Researcher: The target is 4-hydroxybenzoyl-CoA thioesterase from Streptomyces: MTPLPLLHSTVRTEWIDYNGHMSEAFYVLVFGHATDALMIETGLHSGYRESTGCSLYTVESHLRYLRDVPEGATLAVRSRVLGAAAKKARFTHEMYIVAAPGAEPAEDAQPVATTELLAVHVDQKAGRAAPFPDEVRERFTELTEPPPEWAGRSIAVV
The starting binder is: GDDDFDDDDRGYFTEIIYATYYDKDGNEIGVRKYEFRHKFNDDDDFNEEQFKMFAEFMKKFKKR

Modelled complex:
Amino acid sequence: MTPLPLLHSTVRTEWIDYNGHMSEAFYVLVFGHATDALMIETGLHSGYRESTGCSLYTVESHLRYLRDVPEGATLAVRSRVLGAAAKKARFTHEMYIVAAPGAEPAEDAQPVATTELLAVHVDQKAGRAAPFPDEVRERFTELTEPPPEWAGRSIAVV
Amino acid sequence: GDDDFDDDDRGYFTEIIYATYYDKDGNEIGVRKYEFRHKFNDDDDFNEEQFKMFAEFMKKFKKR
């Protein structure tokens, strides 16, 4: 089992609200960037969309906002594939504050936020769910790992 | 039948977001549900579009 690479991000000043912390919407933006990275790792990149007309769309998510994120924080997002079926995939992201840009979370670090997501592979022109190509589904299978303790109960196992 | 879409909504899909908020001690202090309708063909900007819709919803709460 090979884990997905971490997504690294640094909190920008314009992400900070009047309370001095990253506003709620920018957690979602950072998680979105992590989903983009996961899509690249599974072959669902821009070239795939151009050639096939298909893409992965998140249709359900369960966010937990656990800690405020201060201005200037450096972040790492750990992603896990929990499973895939013919047309659907389930995965998680955990967001951590890290010591420096590009650093890994400490071994016992607690996430500042998490999300569990259900995504559907869609033929965009047809407007319908479509099966993953075998190569993409195989890649999801290679990346699949047991759910973290906080996940795996809110979205049906695929 | 087993698709997430039907014929009346071709070209669109619904995204549901549940958000749970916690205090510094780990106690759950709130839950919100958001529901957004998206068009297909926004995929170059899908995560940005998700962010924009979520952020627009947050502006409504600031006006309370």
């Amino acid at each position: 089992m090979t884990p997905l690479p971490l997504l690294h991000s640094t909190v920008r000043t314009e992400w900070i609200d009047y309370n001095g912390h990253m506003s709620e919407a920018f957690y979602v933006l950072v998680f979105g960037h992590a989903t983009d990275a996961l899509m690249i790792e599974t072959g669902l990149h821009s070239g795939y969309r151009e050639s096939t007309g298909c893409s992965l769309y998140t249709v359900e998510s369960h966010l937990r906002y656990l800690r405020d994120v201060p201005e200037g924080a450096t972040l790492a997002v750990r992603s896990r594939v929990l499973g895939a079926a013919a047309k659907k995939a389930r995965f998680t992201h955990e967001m951590y504050i890290v010591a420096a840009p590009g650093a890994e979370p400490a071994e016992d670090a607690q996430p500042v936020a998490t999300t569990e997501l259900l995504a559907v592979h869609v033929d965009q022109k047809a407007g319908r769910a479509a099966p993953f190509p075998d190569e993409v589904r195989e890649r999801f299978t290679e990346l699949t790992e047991p759910p973290p303790e906080w996940a795996g109960r809110s979205i049906a196992v695929v | 039948g087993d698709d997430d879409f039907d014929d009346d909504d071709r070209g669109y899909f619904t995204e549901i977001i549940y958000a749970t908020y916690y205090d510094k001690d780990g106690n759950e202090i709130g839950v919100r549900k958001y529901e957004f309708r998206h068009k297909f063909n926004d995929d170059d900007d899908f995560n940005e579009e998700q962010f924009k819709m979520f952020a627009e919803f947050m502006k409504k709460f600031k006006k309370r």

Modeller: Every structure and outcome here is computed, and none is measured.

Researcher: How would you classify the binder edits I16→Y and F46→Y against the start?

Modeller: Neutral, by prediction, so the start remains the current lead. Position 16, in the binder's first strand, keeps its backbone hydrogen bonds to target V59 and S61. In the helix, Y46 retains phenylalanine's contact with target Y57 and adds packing and a hydrogen bond at T58, without evident benefit.

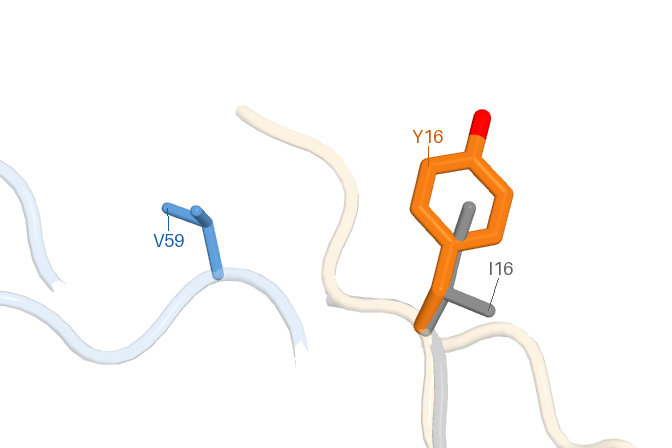
I16→Y beside target V59, with the old side chain gray, the new one orange and target residues blue. Throughout, dashed lines are the polar contacts of just the one model drawn; the text goes by what most predictions agree on, which may be fewer bonds.

Researcher: What happens to binding with I16→L, Y18→N and F40→H?

Modeller: Predicted binding falls sharply, and no reliable pose emerges. Previously, binder I16 and Y18 paired with the target's strand, Y18 lay against its E60 and H62, and loop residue F40 against its Y57, V122, Q124 and G127. Smaller, more polar replacements at 18 and 40 may weaken both patches.

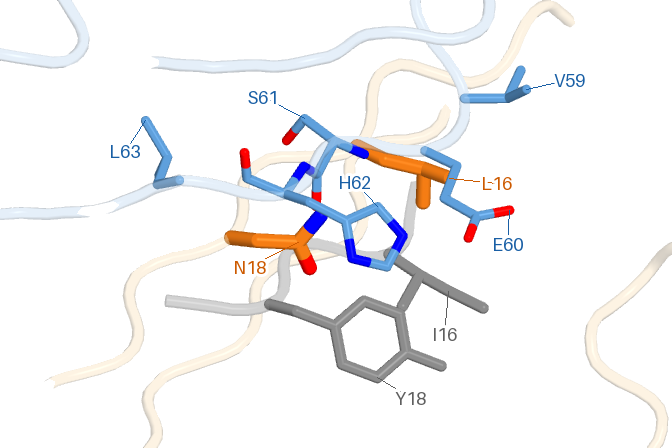
Y18→N and I16→L laid onto the earlier pose, along target V59 to L63.

Researcher: Do F5→V and E15→P push affinity up or down?

Modeller: Down, as modelled. Binder loop residue F5 rests on target V122, R128 and A129, whereas valine only grazes the last two. Position 15 loosens against target V59, and proline, lacking a backbone NH, generally suits strands poorly.

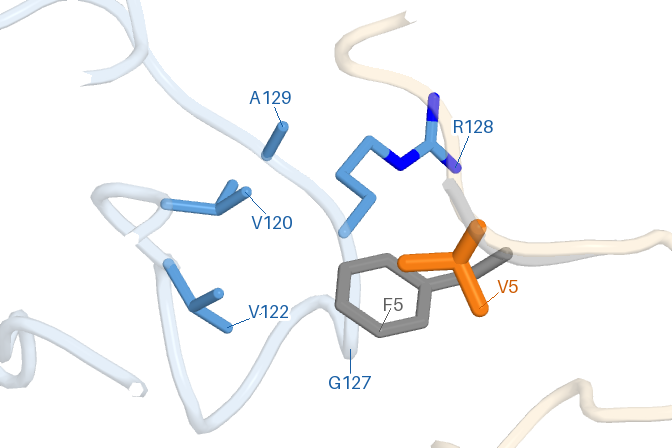
F5→V near target V122, R128 and A129.

Researcher: If the current lead acquires F40→L, E48→F and M58→L, which way does binding move?

Modeller: Upward, the prediction says, and this becomes the current lead. L40 keeps target Y57, V122 and G127 but releases Q124. In the helix, F48 settles on target L29, which glutamate hardly reached, and L58 contacts A25 as well as E24. Binder Q50 gains a hydrogen bond to target T58, and binder K62 a salt bridge to E24. Better hydrophobic coverage may help, though no single edit can take the credit.

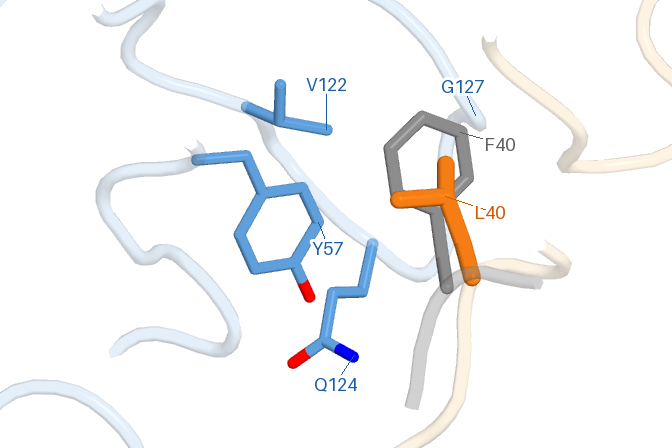
F40→L among target Y57, V122, Q124 and G127.

Researcher: Do E15→A and D42→S make the binder stick better?

Modeller: No, predicted binding is worse. The strand's A15 sits closer against target V59, but the loop's S42 lacks the backbone hydrogen bond D42 made to target R49. The pose shifts, and binder N47 and Q50 lose hydrogen bonds to target D36 and T58, perhaps outweighing that gain.

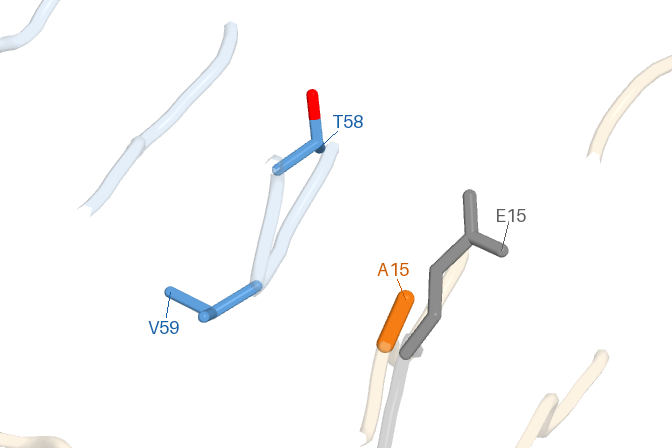
E15→A beside target T58 and V59.

Researcher: How would you classify Y22→V with Q50→M?

Modeller: Strongly affinity-reducing, by prediction. At the strand's end, V22 still pairs with target Y65 and touches L66, but misses R64, which the ring covered. In the helix, methionine cannot reproduce glutamine's hydrogen bonds to target T58 and loses steady contact. Either loss could matter.

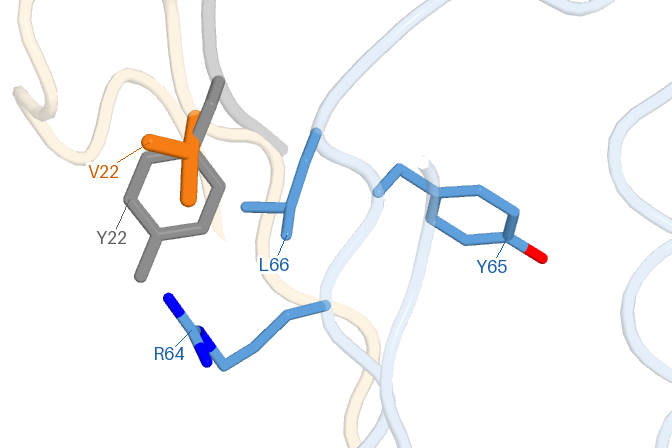
Y22→V beside target R64, Y65 and L66.

Researcher: What happens with D3→G, F54→N and L58→R?

Modeller: Binding is expected to decrease. Loop position 3 makes little contact either way. Binder F54 covered target E24, A25 and V28; asparagine holds none of them. R58 gives up leucine's packing and only brushes target E24, despite the opposite charge. The pose moves, suggesting this helix face needs nonpolar bulk.

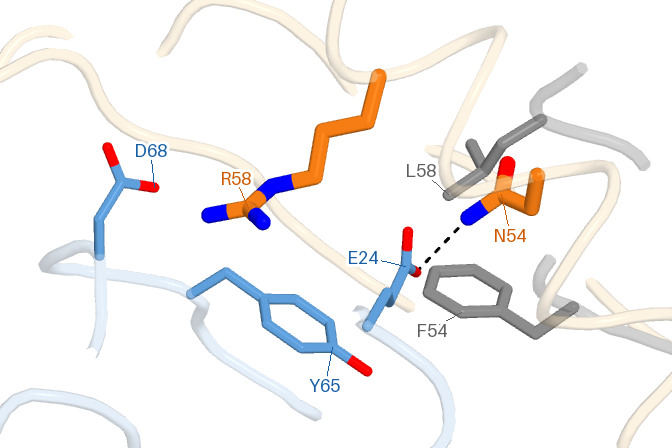
F54→N and L58→R near target E24, Y65 and D68, with the old binder laid onto the new pose.

Researcher: Do F5→L and L58→M send affinity up or down?

Modeller: Down, in the prediction. Binder L5 keeps target V122 and R128 but loses V59 and V120. Restoring methionine at 58 drops target A25, and binder K62's salt bridge moves from target E24 to D17. Both replacements are hydrophobic, so shape probably matters too.

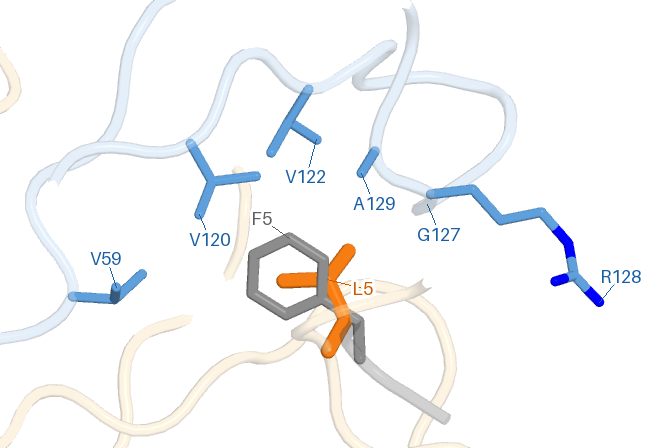
F5→L near target V59, V120, V122 and R128.

Researcher: Suppose the current lead takes T14→M, N47→T and F51→W. Where does binding go?

Modeller: Far downward, as computed. Strand position 14 only skims target V59 either way. In the helix, W51 adds target V28 to phenylalanine's A25, F26 and L29. However, T47 loses asparagine's packing on target G32, T35 and D36 and its hydrogen bond to D36. Binder F46 and F48 also lose their packing, so the larger ring may come with a poorly seated helix.

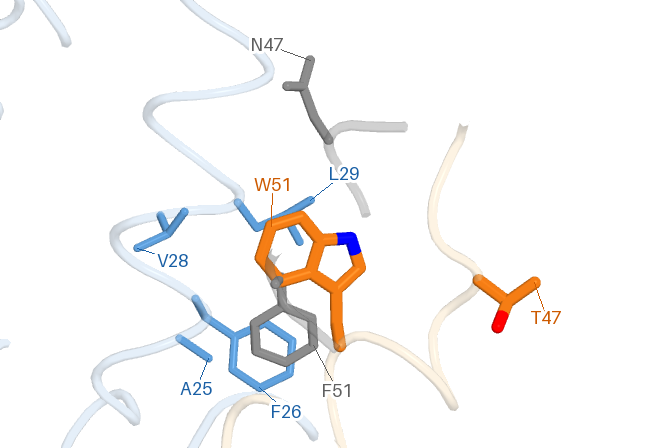
F51→W and N47→T, with target A25, F26, V28 and L29 and the old binder laid onto the new pose.

Researcher: Does the binder hold better with I16→T and D43→K?

Modeller: Yes, predicted binding improves, making this the current lead. Binder T16 keeps the backbone bonds to target V59 and S61, and loop position 43 stays at the fringe of target R49. Threonine suits strands, but the contacts don't explain the gain.

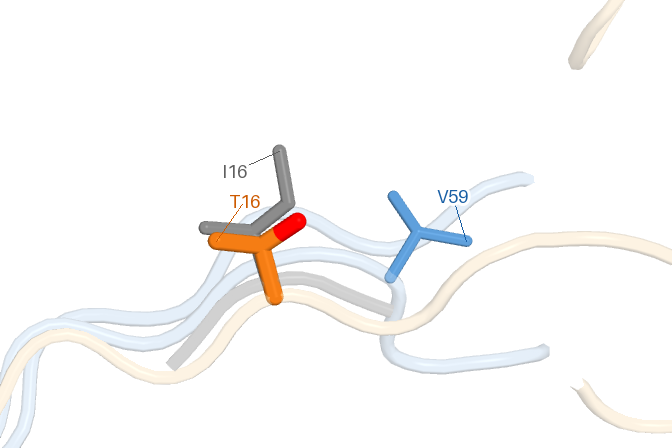
I16→T beside target V59.

Researcher: How do you classify T14→I with N47→T?

Modeller: Predicted to be strongly affinity-reducing. Binder I14 remains marginal at target V59. T47 abandons target G32, T35 and D36 and just grazes V28. The pose shifts, separating binder F46 from target Y57 and Q50 from T58. Asparagine's longer amide side chain plausibly holds the helix in place.

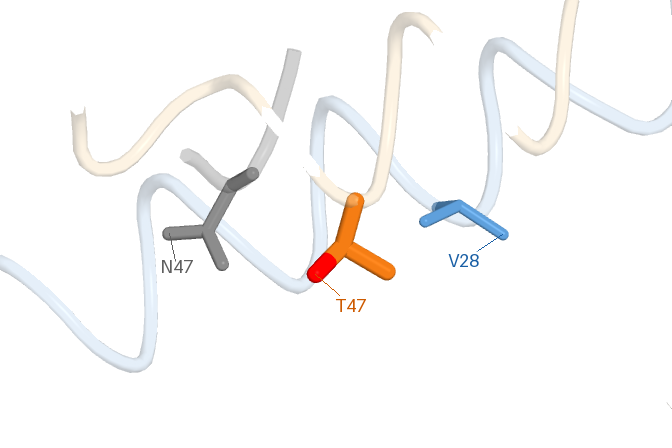
N47→T near target V28, with the old binder laid onto the new pose.

Researcher: What follows from F5→Y, Y21→W and F46→N?

Modeller: A large predicted decrease. Binder Y5 loses hold of target V122, perhaps because a hydroxyl suits that nonpolar spot poorly. The strand's W21 keeps tyrosine's contacts with target E24 and Y65, and N46 still meets Y57, though with a smaller, polar side chain. Binder Y34, in the second strand, loses its hydrogen bond to target E24.

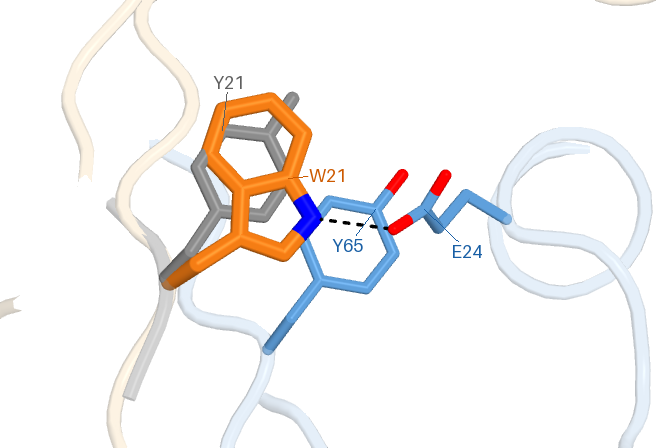
Y21→W beside target E24 and Y65.

Researcher: Is affinity up or down with D3→F, Y22→F and A55→K?

Modeller: Down, as modelled. Binder F3 gains packing on target V59 and V120, but neighbouring D2 leaves target K88. F22 preserves tyrosine's contacts with target R64, Y65 and L66, while helix position 55 loses its faint touch on A25. Binder Y34's bond to target E24 also disappears. Added hydrophobic contact seems not to compensate.

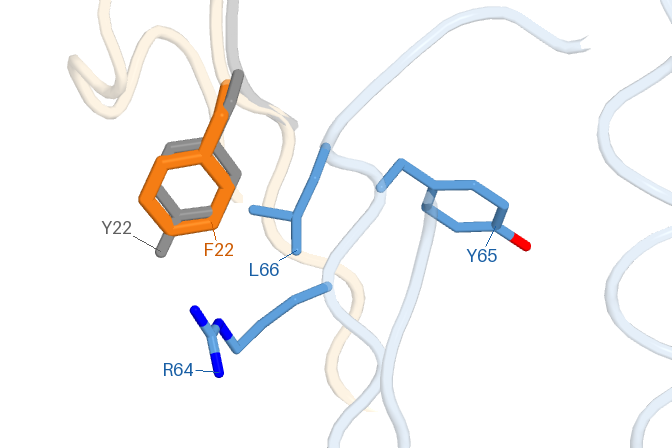
Y22→F beside target R64, Y65 and L66.

Researcher: If the current lead acquires R10→G, Y21→W and Y22→F, which way does binding move?

Modeller: Downward is the prediction. Loop position 10 has no stable contact before or after, and both rings keep their partners, so direct contacts explain little. Elsewhere, binder D2, Y34 and F48 lose their contacts with target K88, E24 and L29, respectively.

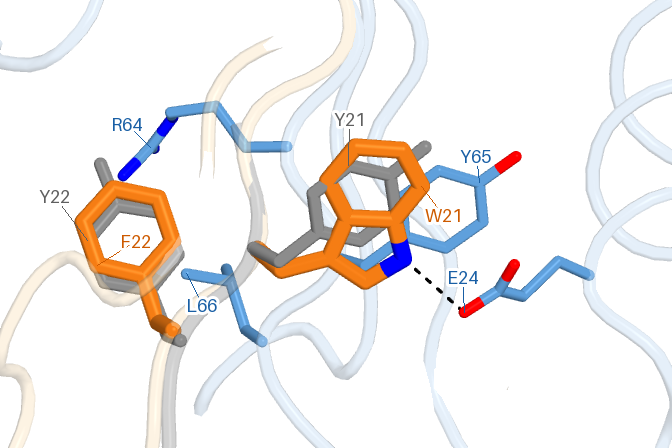
Y21→W and Y22→F beside target E24, R64, Y65 and L66.

Researcher: Do F5→Y, Y22→F and F46→D improve binding?

Modeller: No, it is predicted to worsen. Binder Y5 again leaves target V122, while F22 keeps its contacts. D46 loses target Y57, plausibly because a short, charged side chain replaces an aromatic surface.

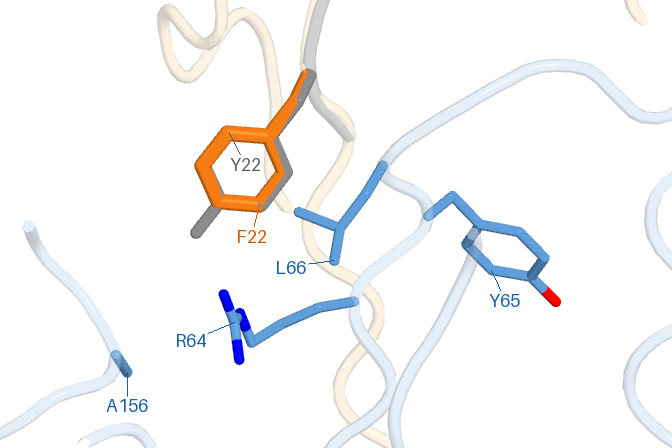
Y22→F with target R64, Y65, L66 and A156.

Researcher: How would you classify D3→F with N47→T?

Modeller: Affinity-reducing, by prediction. Binder F3 again reaches target V59 and V120, but T47 loses D36, the pose shifts, and binder F46 and Q50 lose their hold. Every design with T47 fares worse, which implicates it, although it never appears alone.

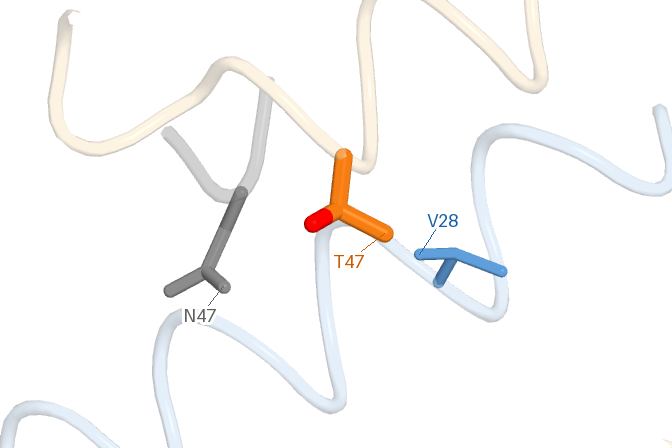
N47→T near target V28, with the old binder laid onto the new pose.

Researcher: Which design is best overall?

Modeller: The one carrying F40→L, E48→F, M58→L, I16→T and D43→K, predicted to bind far better than the start, with a confidently modelled interface: GDDDFDDDDRGYFTETIYATYYDKDGNEIGVRKYEFRHKLNDKDDFNFEQFKMFAEFLKKFKKR

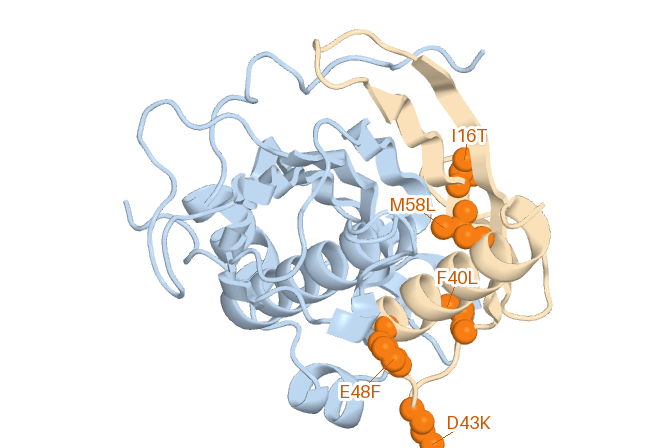
The final complex, target pale blue and binder pale orange, with changed side chains as orange spheres.

Researcher: What does this target want from a binder?

Modeller: The predictions favor a strand pairing with target V59 to Y65 through the backbones of binder T16, Y18, T20 and Y22, with tyrosines at 18, 21 and 22 adding side-chain contacts. They favor hydrophobic binder residues on two patches: F5, F13, L40 and F46 around target Y57, V59 and V122, and F48, F51, F54 and L58 across target E24 to L29. Polar links complete the fit: binder N47 to target D36, Q50 to T58, D2 to K88, and Y21, Y34 and K62 to E24.

Although the edits always come in groups, the predictions argue against replacing binder F5, N47 or Q50, shrinking the strand's tyrosines, putting proline in that strand, or placing strongly polar side chains at 46, 54 or 58.